# Nanobody substitutions against a bacterial MmcQ/YjbR family protein

The target was a bacterial DNA-binding protein of the MmcQ/YjbR family, or possibly one domain of it. The binder was a 115-residue nanobody (VHH), numbered sequentially here rather than by an antibody scheme.

Target sequence: MTATYHDDLEFLWKKFPGNAVWRRADTHKWYAALLKVPQSKLGLAGDEIITIIDLRLATADLAKLIDNDRYFPGYHMNKNHWYSIILDGRVTDAEIFDRLQTSYDLAH

Starting nanobody: QVQLQESGGGLVQAGGSLRLSCAASGSSVRILLTTWYRQAPGKQREWVATMFFLGQTTYASSVEGRFTLSRDNAKNTVYLQMNSLKPEDTAVYYCNLVSATGNYWGQGTQVTVSS

Folding the sequences together gives this model.
Amino acid sequence: MTATYHDDLEFLWKKFPGNAVWRRADTHKWYAALLKVPQSKLGLAGDEIITIIDLRLATADLAKLIDNDRYFPGYHMNKNHWYSIILDGRVTDAEIFDRLQTSYDLAH
Amino acid sequence: QVQLQESGGGLVQAGGSLRLSCAASGSSVRILLTTWYRQAPGKQREWVATMFFLGQTTYASSVEGRFTLSRDNAKNTVYLQMNSLKPEDTAVYYCNLVSATGNYWGQGTQVTVSS
């Protein structure tokens, strides 16, 4: 699952330039992905293209977090370890950067 | 409101160098990602290079080894150093910034490389 999932995301990135994946230099593990997707892929009405960031979180914390409004099950990622945030201002810059740090730490 | 200004374009002979700047101004905002694209007349816009918020960079194969991203966090500016320029690098270069509040585009800066 993890190896196949990794390969699929890298293929998608190469096919759709402008999407991005962040890796830790020391562990080579992904800690963030930036994707442009139709909003229907998150279960929203319509097909407007939105930008999302995928981030890691501990599984127990994910179960508490997901609301399908601010925090969505991770798009194209292992949904037991990842969630998605829409980058349209509904979650503040300060919170996004705090969550990036948490995700980075979890990619140990 | 975030506003982007690209600068540093111009006319240069093949083999020369230019440094493009992408400066963000307006409301205080933290930048997650800076991407350069370019578009030559009659062609589709093409990805050139991306800088991630922790400083990681990635480049299109056509420019790798010749183009280098850097940044000045105090000025909230990302630079694209373009060395060993070729006529096929001629294009309008666009900067795109992504933050938690949205996507922002500059107006573009023309780069023309004469043979």

The site on the target included strand residues W22, Y31, L34, K36 and T51, helix residues L9, W13, D93, I96, F97, L100 and Y104, and a loop carrying L87, D88 and G89. Every structure and binding outcome here was computed, and none was measured. A script chose the substitutions, applying each set to the running best. Substituted positions always belong to the nanobody.

## Design 1: L32Y and L33Y

In CDR1, L32 lay against target I96 and F97, and L33 against target W22 and L34. What the two tyrosines produced was weaker predicted binding, and the starting design remained the running best. The variant had no reliable placement on the target. One or both rings may have been too bulky for the space the leucines filled.

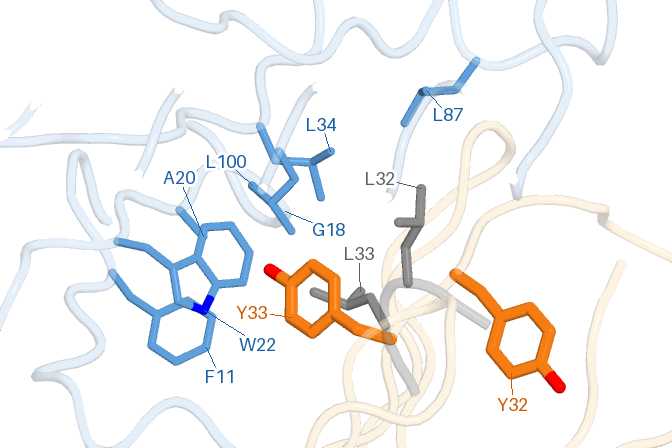
L32Y and L33Y near target W22, L34 and L87, with old side chains in gray, new ones in orange and target residues in blue. Here and below, any dashes link polar atoms that lie close in one sampled model; the text follows the consensus of the predictions, so the two can differ.

## Design 2: V29I and G102R

V29 in CDR1 only grazed target D93, as G102 in CDR3 did target L87. The variant's predicted grip on the target loosened, and both substitutions were dropped. No dependable binding geometry emerged, so the contacts offered no explanation, although glycine to arginine was much the more drastic change.

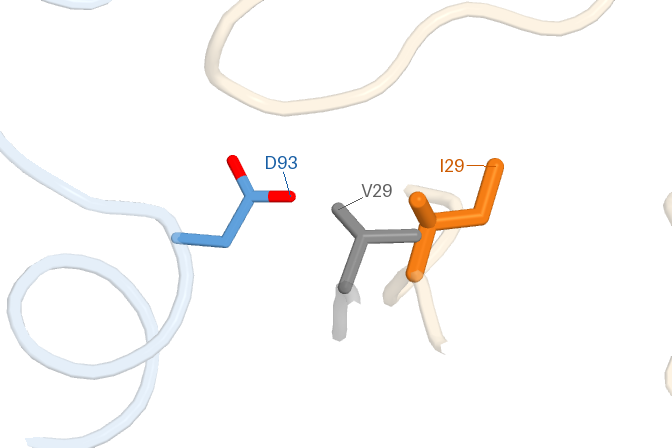
V29I beside target D93.

## Design 3: F52N and N103T

F52 in CDR2 rested on target A20 and W22, while N103 in CDR3 hydrogen-bonded to target K36 and T51. When both were replaced, the predicted verdict was a large improvement, and this became the running best.

N52 kept the contact with W22 and added a hydrogen bond to target Y31, while T103 bonded only to T51. A compact amide may suit this spot because it can lie against one ring and reach another's hydroxyl, but neither substitution was tested alone.

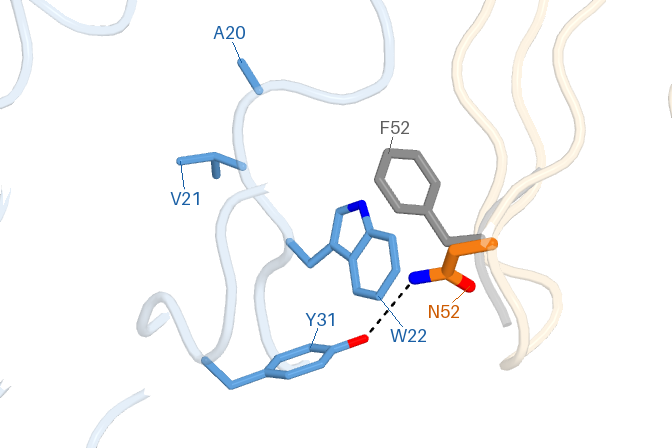
F52N among target A20, V21, W22 and Y31.

## Design 4: L54G and V98Y

L54 in CDR2 leaned on target Y31 and Y104, and V98 in CDR3 on target L34. With glycine and tyrosine in their places, predicted binding fell, and neither was kept.

Y98 reached target L34, K36 and T51 and hydrogen-bonded to the backbone of target G18. However, G54 made no lasting contact, and nanobody N52 and Q56 both lost their hydrogen bonds to Y31. The losses around Y31 probably outweighed the tyrosine's gains.

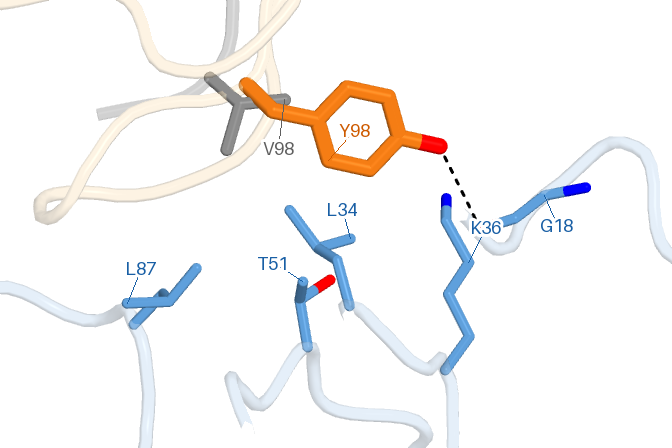
V98Y with target G18, L34, K36, T51 and L87.

## Design 5: L32V and N52W

L32 touched target L87, I96 and F97, and N52 sat against target W22 while bonding to Y31. The substitutions left the nanobody's predicted hold far looser, and they were discarded. The variant could not be placed with confidence. Tryptophan may have crowded the asparagine's niche, valine may have been too short for its hydrophobic patch, or both.

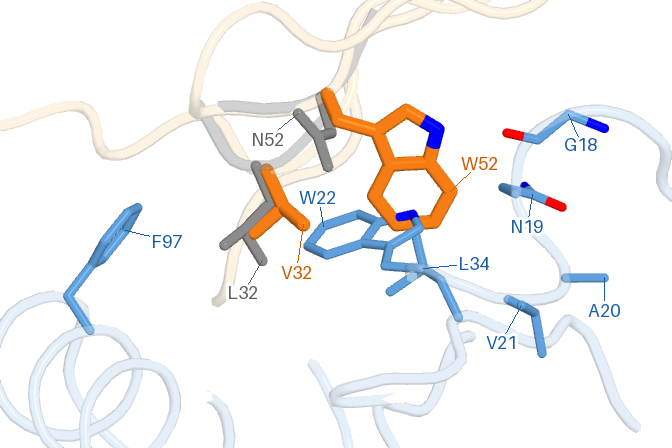
N52W and L32V laid onto the earlier design's pose, near target A20, W22, L34 and F97.

## Design 6: N52L and T103Q

N52 contacted target W22 and hydrogen-bonded to Y31, and T103 hydrogen-bonded to target T51. Leucine and glutamine here produced weaker modelled binding, leaving Design 3 as the running best.

The nanobody shifted on the target. L52 touched Y31 without a hydrogen bond, and Q103 bonded to the backbone of target G18 instead of T51. Nanobody R30, T50 and F53 found new contacts, but L32 left target L87, F53 left W22, and Q56 lost its bond to the target R23 backbone. The two short polar residues may have helped hold the earlier orientation.

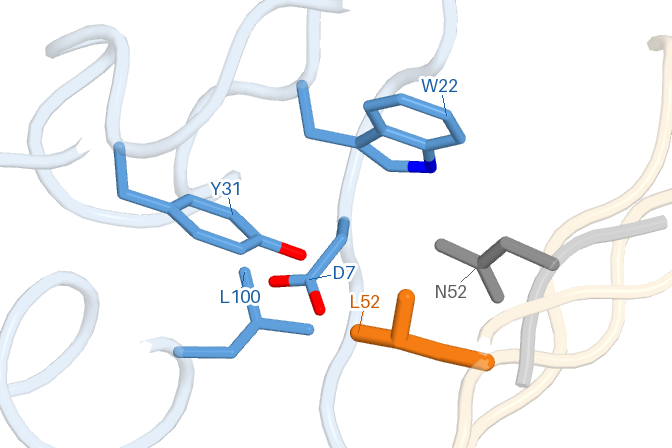
N52L with target D7, W22, Y31 and L100.

## Design 7: R30A and T101N

R30 in CDR1 made a backbone hydrogen bond to target D93 and lay on F97. T101 in CDR3 only skimmed target L87, D88, G89 and D93. The computed grip of this variant loosened, and it was set aside.

A30 touched D93 and F97 without the hydrogen bond, and N101 stayed marginal. Nanobody G102 gained a backbone bond with L87, but N52 lost its bond to target Y31. Removing a positive charge near acidic D93 was one plausible cost.

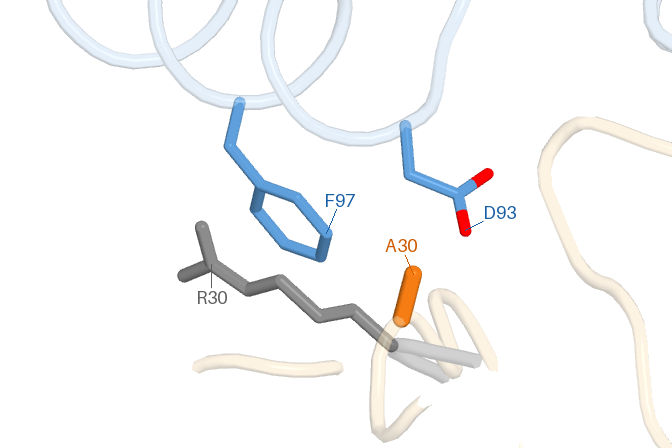
R30A beside target D93 and F97.

## Design 8: L32I and A100S

L32 rested on target L87, I96 and F97. A100 in CDR3 paired its backbone with target D88 and G89, made a backbone hydrogen bond to D93, and touched D93 and I96. Once isoleucine and serine were introduced, the predicted verdict was improvement, giving a new running best.

I32 traded I96 for target W22, and S100 kept the alanine's contacts except the bond to D93. Nanobody R30 gained a salt bridge with D93, and T103 a hydrogen bond to target K36. These similarly sized replacements may have let their neighbors settle better, though their separate shares were unknown.

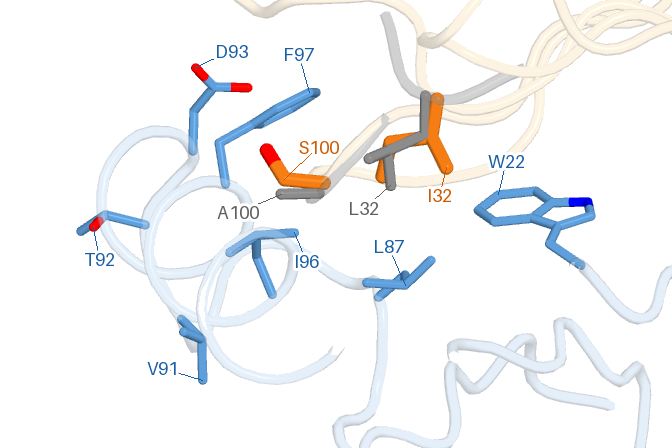
A100S and L32I with target W22, L87, D93, I96 and F97.

## Design 9: T58V and S99T

T58 in CDR2 had no persistent contact in the running best, and S99 in CDR3 only brushed target L87. With valine and threonine in place, predicted binding rose, and both were carried forward.

V58 now met target L9, while T99 remained peripheral. Valine has threonine's shape with a methyl in place of the hydroxyl, a sensible match for leucine. That contact was the likelier source of the gain, but an indirect effect of T99 could not be excluded.

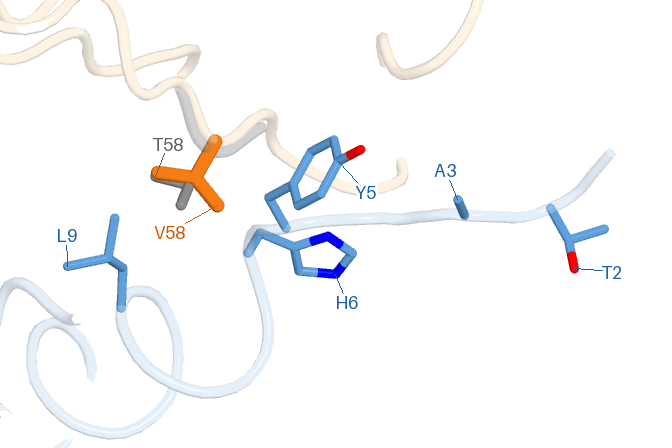
T58V near target Y5, H6 and L9.

## Design 10: V29I and L54V

V29 by now lay against target D93, and L54 against target Y31 and Y104. The effect of these substitutions on the predicted hold was to loosen it, so Design 9 remained the running best.

I29 kept its contact with D93, and nanobody R30 also settled against that residue. V54, however, lost Y104 and scarcely reached Y31. Being one carbon shorter than leucine, valine probably could not span both rings.

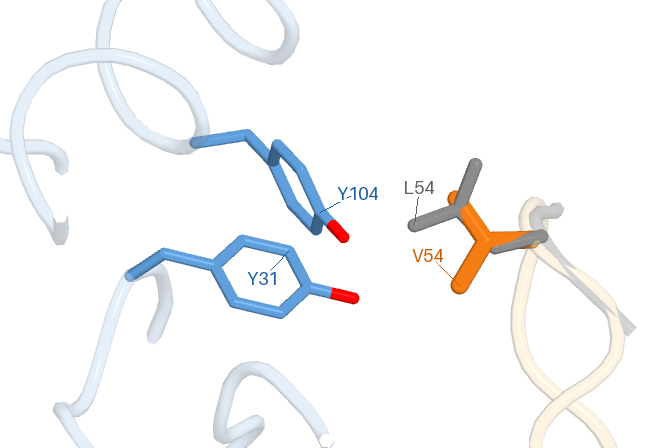
L54V with target Y31 and Y104.

## Design 11: I31V and G102R

I31 in CDR1 only grazed target F97, whereas G102 shared a backbone hydrogen bond with target L87. What this pair produced was far weaker predicted binding, and it was not kept.

V31 stayed marginal, and R102 lost the backbone bond. Nanobody V29 left target D93, although Y37 gained a bond to the target G18 backbone and S100 one to D93. Glycine may have allowed a backbone shape or close approach that arginine could not.

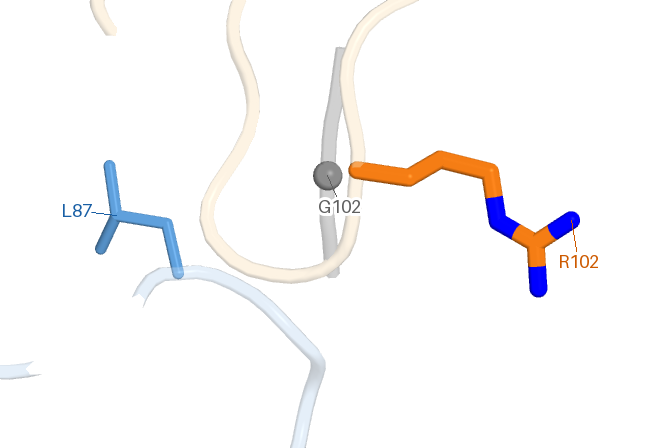
G102R beside target L87.

## Design 12: L54V and G102R

L54 spanned target Y31 and Y104, and G102 was bonded to the target L87 backbone. The variant's expected grip loosened sharply, and the running best was unchanged.

Both new residues made only glancing contact. Hydrogen bonds from nanobody N52 to Y31 and from T103 to target T51 also disappeared. New contacts from nanobody W47 to target K14 and S100 to target D93 apparently could not offset the damage in two loops.

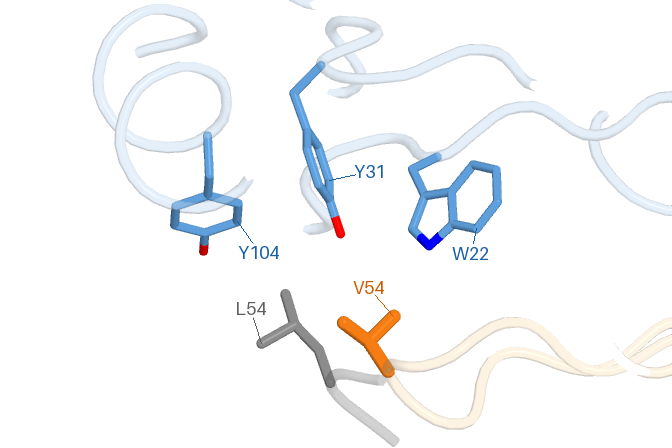
L54V with target W22, Y31 and Y104.

## Design 13: L54V and V98G

L54 covered target Y31 and Y104, and V98 covered target L34. When both were shortened, the computed verdict was severe impairment, and neither substitution was retained. No trustworthy complex emerged. Removing hydrophobic surface at two separate points may have left too little to anchor the nanobody.

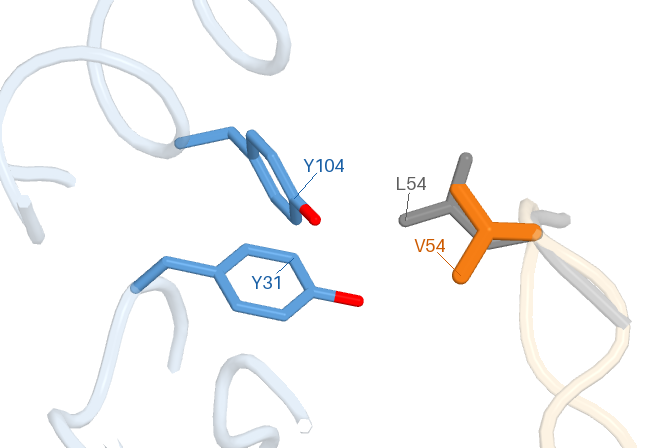
L54V laid onto the earlier design's pose, beside target Y31 and Y104.

## Design 14: I31V and L54V

I31 lay at the fringe of target F97, and L54 against target Y31 and Y104. With valine at both positions, predicted binding fell, and the variant was dropped.

V31 was as marginal as before, while V54 again lost Y104 and nearly lost Y31, making it the likelier cause. Each substitution had fared worse still alongside G102R, which suggested that the arginine was especially costly.

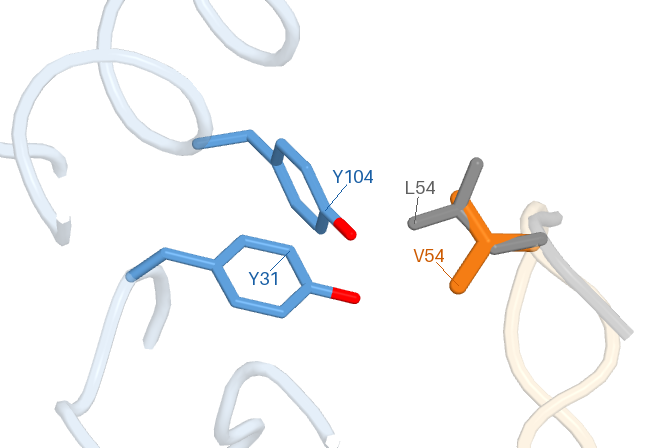
L54V next to target Y31 and Y104.

## Design 15: T50W and S100L

T50 in CDR2 made slight contact with target W13. S100 paired its backbone with target D88 and G89 and fitted against D93 and I96. Enlarging both made the predicted hold much looser, so Design 9 stayed the running best.

The variant lacked a credible placement. Position 100 had accommodated alanine and serine, so leucine may have pushed the paired backbones apart, though the bulky tryptophan could equally have been responsible.

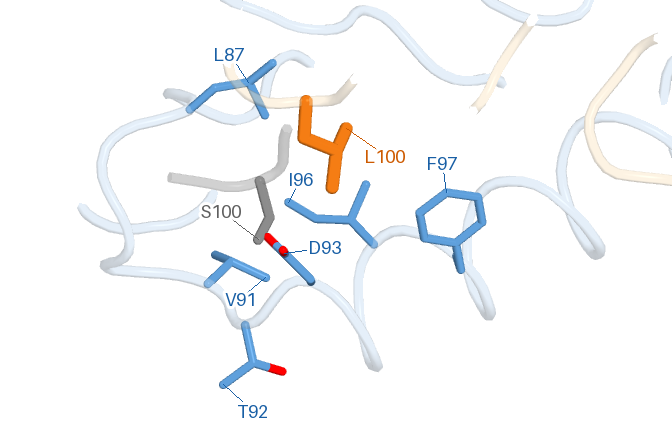
S100L near target L87, D93, I96 and F97.

## Design 16: R30Q and Y59W

R30 formed a salt bridge and a backbone hydrogen bond with target D93 and lay on F97. Y59 in CDR2 had no stable target contact. Glutamine and tryptophan here produced far weaker modelled binding and were not kept.

Q30 retained the backbone bond and touched D93 and F97, but could not form the salt bridge. W59 made no steady contact, and nanobody S100 lost target I96. As with R30A, the missing charge was a likely cause, although an indirect effect of W59 remained possible.

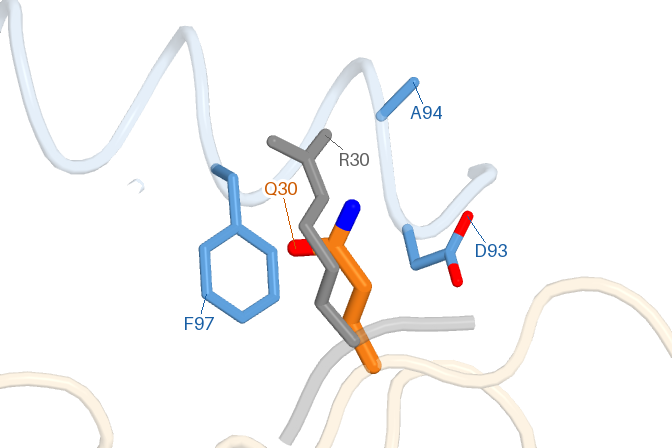
R30Q with target D93, A94 and F97.

## The final design

Design 9 was the overall best, carrying L32I, F52N, T58V, S99T, A100S and N103T. Its interface was modelled with confidence, and its predicted binding was far better than the starting nanobody's.

Final sequence: QVQLQESGGGLVQAGGSLRLSCAASGSSVRIILTTWYRQAPGKQREWVATMNFLGQTVYASSVEGRFTLSRDNAKNTVYLQMNSLKPEDTAVYYCNLVTSTGTYWGQGTQVTVSS

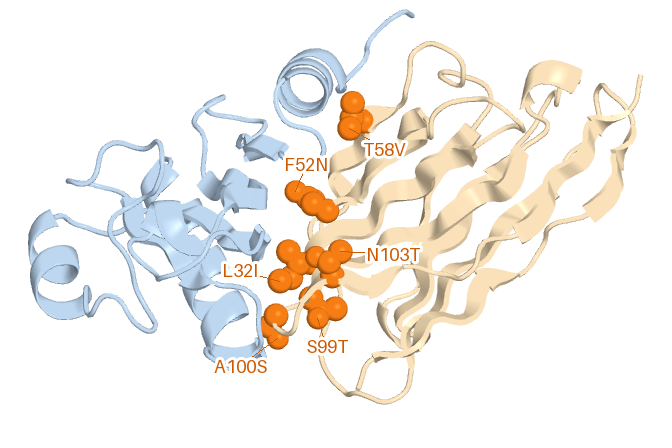
The whole final complex, with the target in pale blue, the nanobody in pale orange and the side chains that differ from the start as orange spheres.

## What this target wants from a binder

The predictions favored a hydrophobic center over target W22, L34, L87 and F97, supplied by nanobody I32, L33, F53 and V98. In CDR2, they favored a leucine at 54 to reach target Y31 and Y104, a compact amide at 52 to hydrogen-bond to Y31, and a small nonpolar residue at 58 facing target L9. Nanobody Q56 added bonds to target R23 and Y31, and framework W47 covered target E10 and W13.

Around target D93 and the neighboring loop, the predictions favored a positive charge at nanobody position 30, a small residue at 100 and glycine at 102, with the last two pairing their backbones with target L87 to G89. A short polar residue at 103 suited target K36 and T51.

The changes to avoid, by these predictions, were shortening 54, removing the charge at 30, placing arginine at 102, and adding bulk at 32, 33, 50, 52 or 100. Because substitutions always came in pairs, these preferences remained inferences, best supported at 54 and 102, where the same pattern recurred with different partners.